# A helical minibinder against a Bacteroidales RloB domain-containing protein

A tyrosine stands out on the target, an RloB domain-containing protein from Bacteroidales: two helices of an 87-residue minibinder meet at this one residue. Nearby lie a hydrophobic patch, several glutamates and a polar loop.

Target sequence: MRKRKISKKKEPRTVFLVICEGETEREYVEILKLWYRLPVVIKTRVSGNKINQRLVDQYIYELGLDKDDDYRVFFVYDADIKDIVHRLKCMQGTLILSNPCIELWFMLHSKKFGKVCDSASIVKELKSSDTVWTNYQKGQFSYDQSKFLMTHTNKASENASKLRWPDNPSTNMSVFIDSLESVKKY

Starting binder sequence: MSEKEKETQTNGRLALLAVRKYARNKAKAGDEDFKEYYEELKKFDLDEPVDIKDVEELIEYVKSKGKKTKDVKNFLAMLEELRSELQ

Computed backbone of the complex, before any changes:
Amino acid sequence: MRKRKISKKKEPRTVFLVICEGETEREYVEILKLWYRLPVVIKTRVSGNKINQRLVDQYIYELGLDKDDDYRVFFVYDADIKDIVHRLKCMQGTLILSNPCIELWFMLHSKKFGKVCDSASIVKELKSSDTVWTNYQKGQFSYDQSKFLMTHTNKASENASKLRWPDNPSTNMSVFIDSLESVKKY
Amino acid sequence: MSEKEKETQTNGRLALLAVRKYARNKAKAGDEDFKEYYEELKKFDLDEPVDIKDVEELIEYVKSKGKKTKDVKNFLAMLEELRSELQ
């Protein structure tokens, strides 16, 4: 497979490769990308349950990145399937896990939550947590939902900090948010 | 750019992303009109300011098709929301 040669020192561009379990995770990252307007290049991929290091290497190659480039890999996954979590822990990248699912993170924008729940119960609880979520559907966000998420991130991070990651329930999505906020604004 | 102008464009881009995703989902479900609308929405560069005139042109184009389905009514409502955020 051919690698693209990257020009030295002309335009330093940090790349965040964000590998998402599904469309809901990708859509959330796309909203963050638009909101923060960072000097970092954010590239998303949806890999589902077939994630492995070979696939990650393929994504890196497709982006024209090599070991001399400034890039970071993030895995944004639900933590409800232990086999997948175990596999991700053996890979190079920052692991962003929401247990049982990313909808916990969305709900924490509205309220505290600490009860052990499965994914279906979390989605139900999200939809009752605030009227903005009543019509929530996986894989898409209304404008109001997007704006709500972007204006309540600090509350979500505070609520998440009271949970014991990686137990059920928990999420370390605030680590991804902090990574975005730490990037120098050019 | 003023803080109000930055807020307007940020909100406009969020609204644009929402309407584009709606059109993509309907296009994937096989709706030929929404395949066309999605292709028009992809012409917007999300890294650049959204031009309200382009949004208004798309609204008029969708209306010119004369369709009154629930999907088209929802889509037009989302486009009007986008236009209002850019004003």

All structures and outcomes here are computed rather than measured, with each mutation's effect inferred from how a structure prediction model rates the interface.

## The helix 1 face and the helix 4 edge

Step 1 is K21S in binder helix 1, where the lysine lies against target E27 and forms a salt bridge with it. The mutation is predicted to boost binding greatly, and the variant becomes the current lead. S21 touches target Q140, while binder R24 gains a hydrogen bond to the backbone of target G139. A smaller side chain may let the helix settle against this loop, outweighing the lost salt bridge.

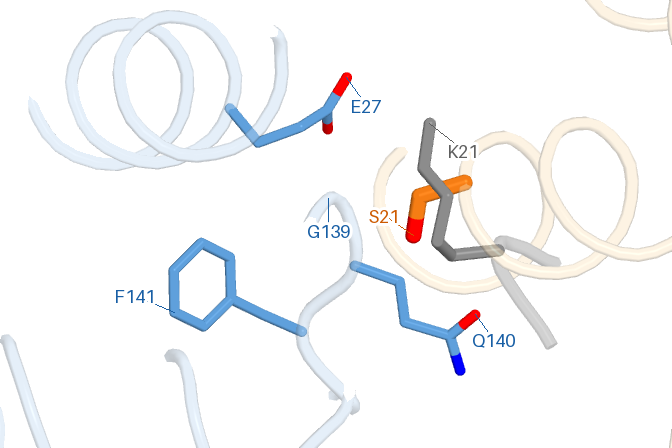
K21S with the old side chain in gray, the new one in orange, and target E27, G139, Q140 and F141 in blue. Each close-up shows one of several predicted models, with close polar atoms joined by dashes; the text follows the consensus of the predictions, so the two can differ.

Step 2, E81Q, alters a helix 4 glutamate that rests on target Y143, close to the like charge of target D144. Predicted binding is essentially unchanged, so the current lead stays. Q81 still meets Y143, although binder A18 no longer does. The nearby like charge apparently costs little.

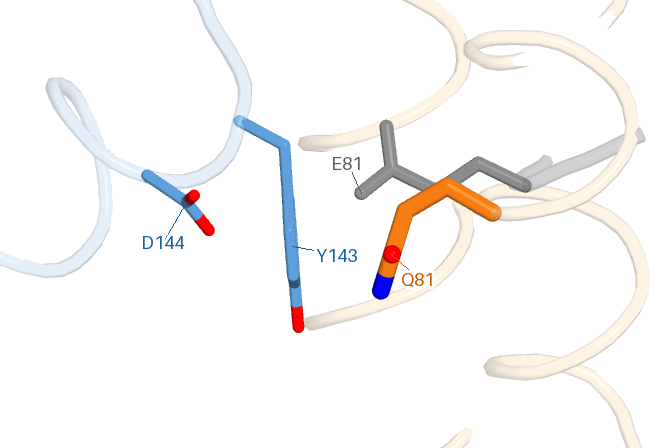
E81Q beside target Y143 and D144.

Step 3 pairs K6D and L17I in helix 1. K6 only grazes target R37, whereas L17 sits against target E30, I31 and L34. The result is a large predicted loss, and neither is kept. The new residues have the same partners, and binder R20, Y22 and R24 add contacts with target E27 or Q140. Isoleucine's branching near the backbone may fit poorly, but the contacts do not explain the loss or separate the mutations.

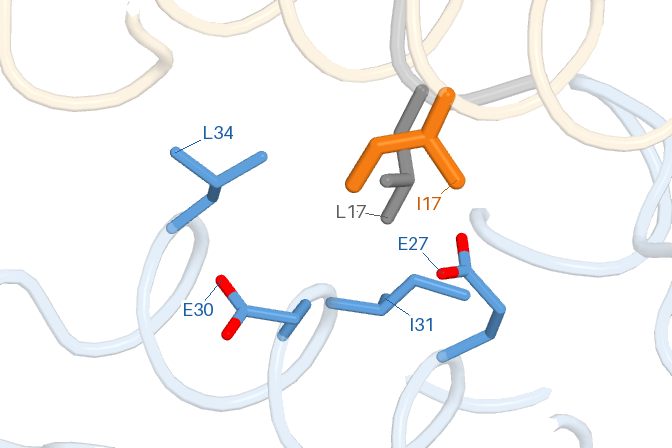
L17I among target E27, E30, I31 and L34.

Step 4 makes the same swap one turn earlier, L14I, at a leucine touching target I31, L34, W35 and Y143. A predicted gain follows, making this the current lead. I14 contacts just L34 and Y143, binder A18 leaves Y143, and binder E3 gains a salt bridge to target R37. Shape seems to matter more here than breadth of contact.

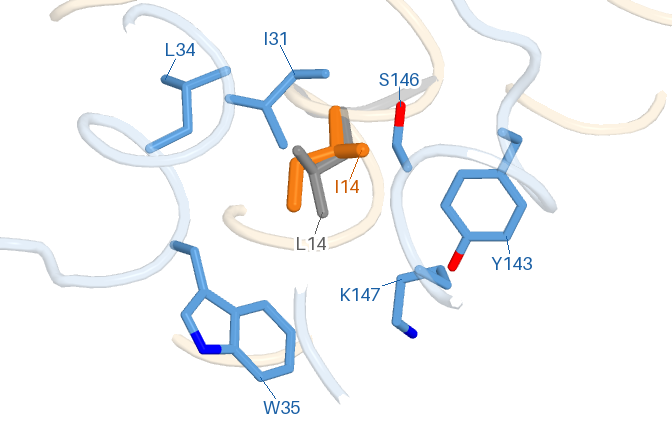
L14I with target I31, L34, W35, Y143, S146 and K147.

## The binder loop and the polar rim

Step 5, D45V, changes a binder loop aspartate that has no lasting contact with the target. It is predicted to diminish binding and is dropped. Valine finds no steady partner either, so any effect is probably indirect, perhaps through loop shape or charge.

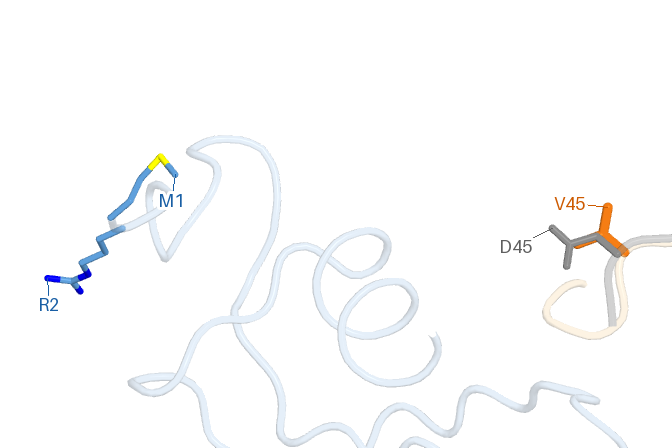
D45V with target M1 and R2.

Step 6 is N11D, at a helix 1 asparagine that leans on target Y143 and hydrogen-bonds to target K147. The predicted loss is large, and N11 stays. The binder shifts: D11 forms a salt bridge with target R37, binder E3 loses its own, and binder T10 leaves target W35. The added charge may draw the helix into a less favorable position.

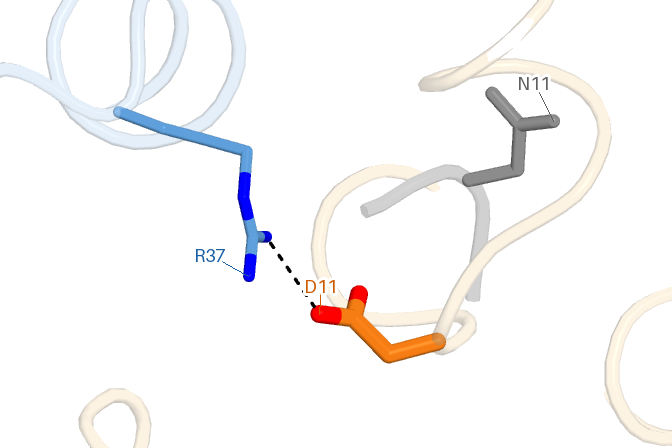
N11D near target R37, with the old binder laid onto the new pose.

Step 7 combines R24D in helix 1 with D45L in the loop. R24 forms salt bridges with target E23 and E27, near target R26, while D45 has no steady partner. Together they bring a predicted loss and are set aside. Neither new residue holds on to the target. Despite some new contacts elsewhere, binder N11 leaves target Y143 and binder N25 loses its hydrogen bond to the target K138 backbone. Reversing a charge beside glutamates is a plausible cause, though D45L may contribute.

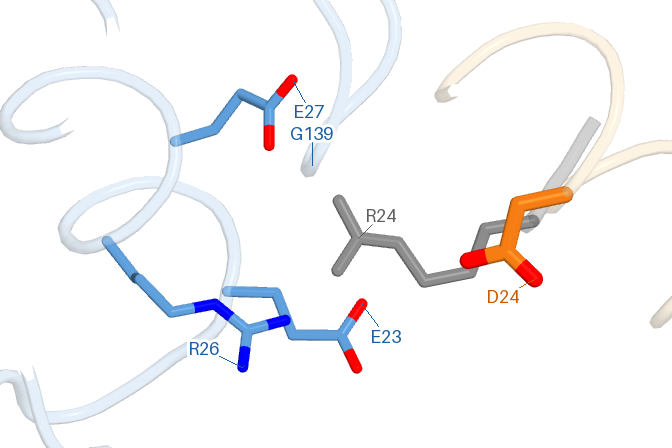
R24D with target E23, R26, E27 and G139.

Step 8 applies E81Q to the lead that now carries I14, with E81 still beside target Y143 and D144. Again the prediction hardly moves, and the mutation is not retained. Glutamine preserves the Y143 contact, which suggests that it does not depend on charge.

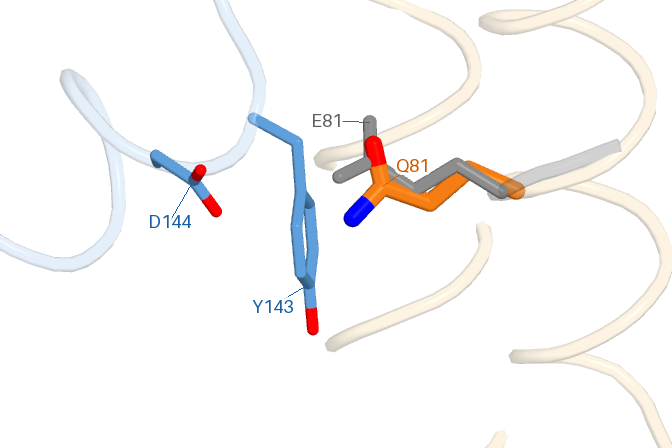
E81Q next to target Y143 and D144.

Step 9 joins F75L to E81Q in helix 4. F75 makes no consistent target contact, and E81 adjoins target Y143. The pair is predicted to be neutral, leaving the current lead in place. L75 stays off the target and Q81 keeps the tyrosine contact, so the interface appears little disturbed.

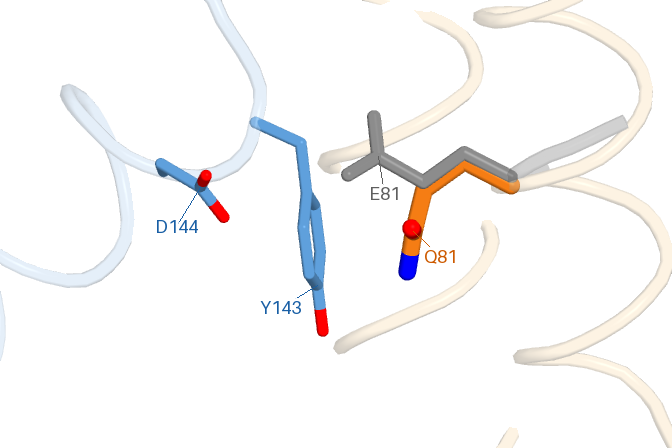
The E81Q mutation of this pair, with target Y143 and D144.

## The hydrophobic center and its surroundings

Step 10, I14E, replaces the helix 1 isoleucine lying against target L34 and Y143. It is predicted to diminish binding sharply and is discarded. The variant cannot be placed reliably on the target, so its contacts are unknown. Burying a carboxylate among largely nonpolar side chains is the likely penalty.

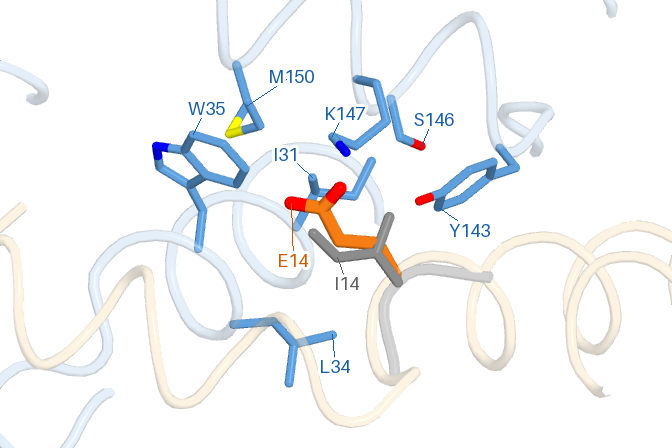
I14E laid onto the earlier design's pose, with target I31, L34, W35, Y143, S146, K147 and M150.

Step 11 couples I14V with A18I. I14 touches target L34 and Y143, and A18, a turn away, touches target S142. A large predicted loss rules out the pair. V14 keeps its partners and I18 spreads across target F141, S142 and Y143, but binder N11 loses target Y143 and K147, and binder S21 loses target Q140. Bulk at 18 may lever the helix away, although the smaller valine could also matter.

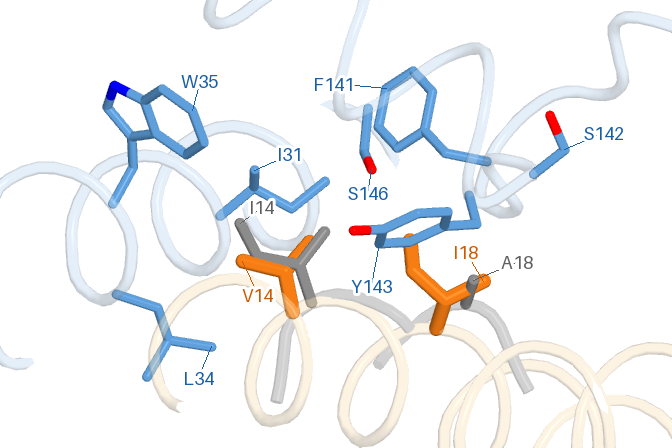
I14V and A18I with target I31, L34, W35, F141, S142, Y143 and S146.

Step 12 is Y22M, at a helix 1 tyrosine that only brushes target Q140. Predicted binding holds level, and Y22 remains. Methionine makes equally faint contact, consistent with a peripheral position.

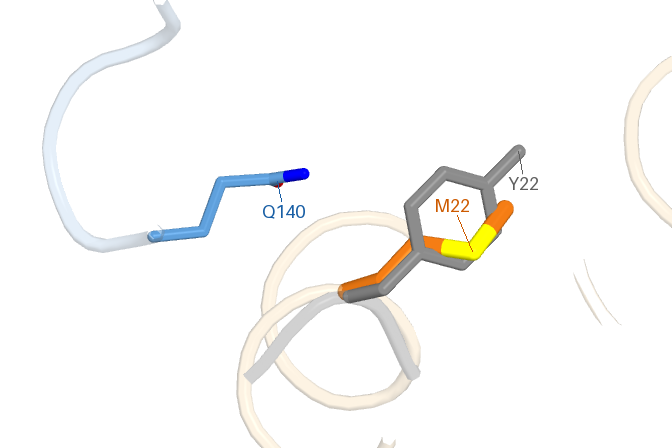
Y22M near target Q140.

Step 13, D45M, returns to the loop aspartate with no stable target partner. This brings a large predicted loss and is not carried forward. M45 also lacks steady contact, and a new hydrogen bond from binder S21 to target E27 does not explain the result. Every replacement tried here removes a negative charge, so longer-range electrostatics may be involved.

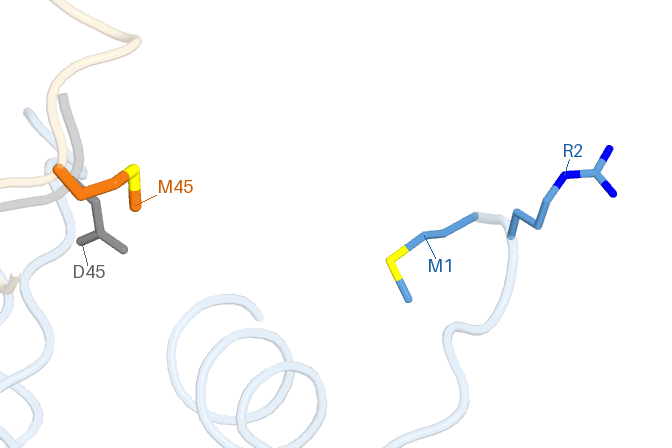
D45M with target M1 and R2.

Step 14 introduces L17K and E81L. L17 covers target E30, I31 and L34, and E81 meets target Y143. The combination is predicted to diminish binding, so the current lead stands. Both new residues keep those partners, and K17 adds a salt bridge to target E27. Binder S21 also bonds to E27, while binder N25 loses the target K138 backbone. The salt bridge may not repay placing a charge on a hydrophobic patch, but L17K is not tested alone.

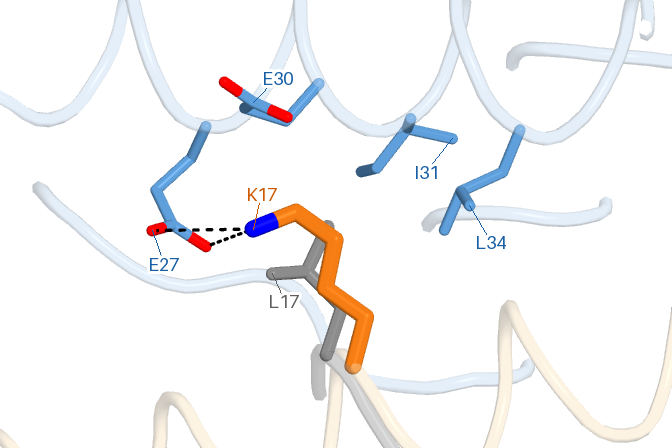
L17K among target E27, E30, I31 and L34.

Step 15, T10V, exchanges a hydroxyl for a methyl where helix 1 rests on target W35. The outcome is a predicted loss, and threonine is retained. V10 touches target W35 and R37, and binder I14 also reaches W35. Since the two side chains are similar in shape, the hydroxyl probably suits the neighborhood of R37 better.

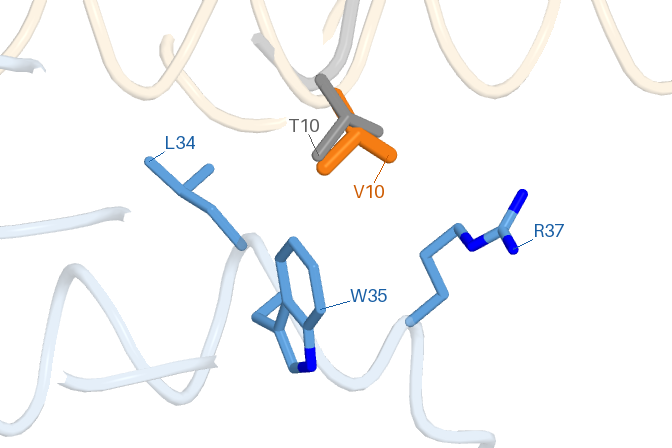
T10V with target L34, W35 and R37.

## Around helix 4 and target Y143

Step 16 is E81H, at the glutamate bordering target Y143 and D144. No appreciable change in binding is predicted, and E81 stays. Histidine also lies against Y143, suggesting a tolerant position.

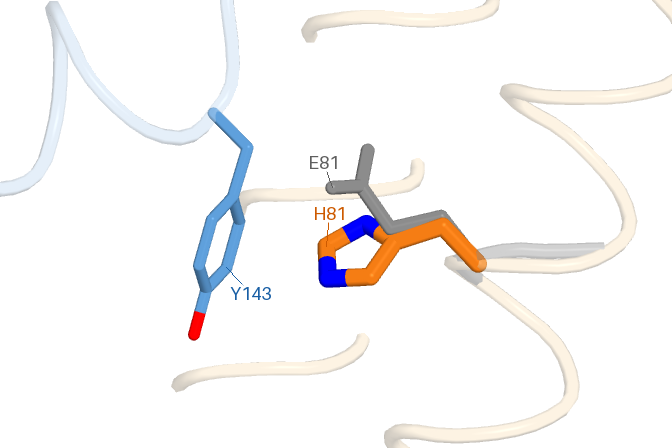
E81H beside target Y143, with the old binder laid onto the new pose.

Step 17, E85A, trims a helix 4 glutamate that both touches and hydrogen-bonds to target Y143. Predicted binding is about the same, and the current lead is unchanged. Alanine scarcely reaches the tyrosine, so the hydrogen bond seems to add little, perhaps because water competes for it.

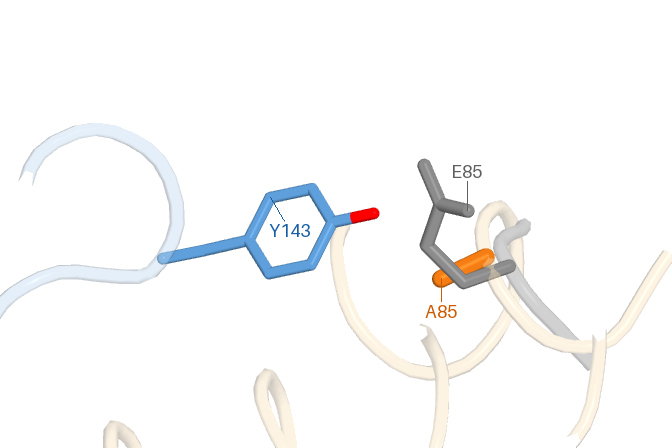
E85A next to target Y143.

Step 18 combines R13K in helix 1 with E85I in helix 4. R13 lies against target L34, and E85 hydrogen-bonds to target Y143. The pair is predicted to boost binding and becomes the current lead. K13 keeps the L34 contact, while I85 rests on Y143 without a hydrogen bond. A nonpolar side chain may suit the aromatic ring better, but neither mutation can be credited separately.

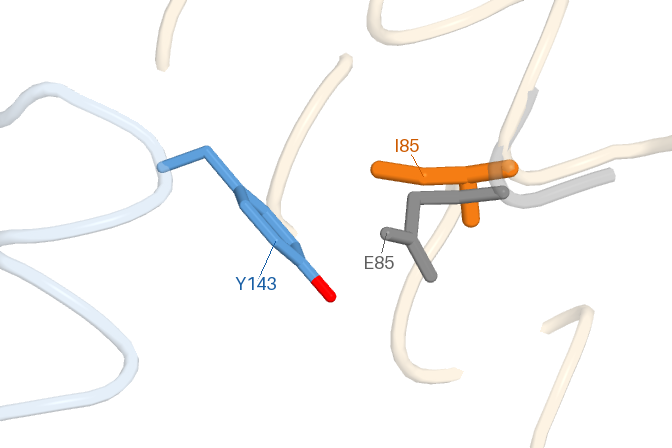
E85I beside target Y143.

## The whole interface

The best design overall carries R13K, L14I, K21S and E85I. It has a confidently modelled interface and a large predicted gain in binding over the start.

Final binder sequence: MSEKEKETQTNGKIALLAVRSYARNKAKAGDEDFKEYYEELKKFDLDEPVDIKDVEELIEYVKSKGKKTKDVKNFLAMLEELRSILQ

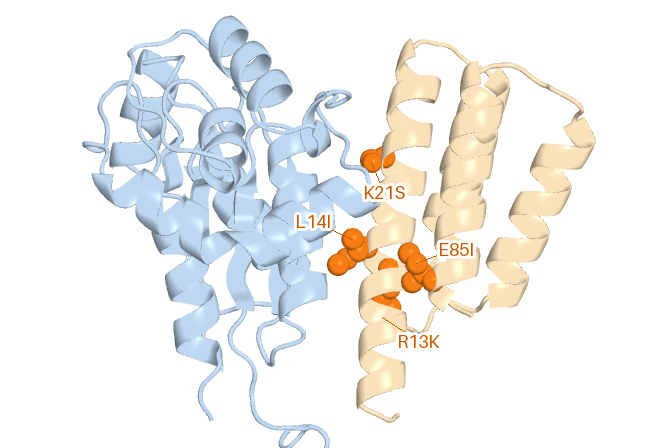
The final complex, with the target in pale blue, the binder in pale orange and the side chains that differ from the start as orange spheres.

The predictions favor a helix 1 with a closely fitted nonpolar center: isoleucine at binder position 14 against target L34 and Y143, and leucine at 17 against target E30, I31 and L34. Small residues are favored along the target loop, with serine at 21 and probably alanine at 18. The preferences at 17 and 18 rest on paired mutations.

Around that center, the favored design has polar partners. Binder T10 hydrogen-bonds to target R37, neutral N11 to target K147, and N25 to target Q140 and the K138 backbone, while binder R24 pairs with target E23 and E27. On helix 4, position 81 tolerates glutamine or histidine, and isoleucine at 85 is favored together with lysine at 13.

The predictions argue against acidic residues at binder positions 11 and 14, valine at 10, and hydrophobic replacements for D45, even though it has no steady target contact. With less certainty, they also disfavor isoleucine or lysine at 17, bulk at 18 and charge reversal at 24.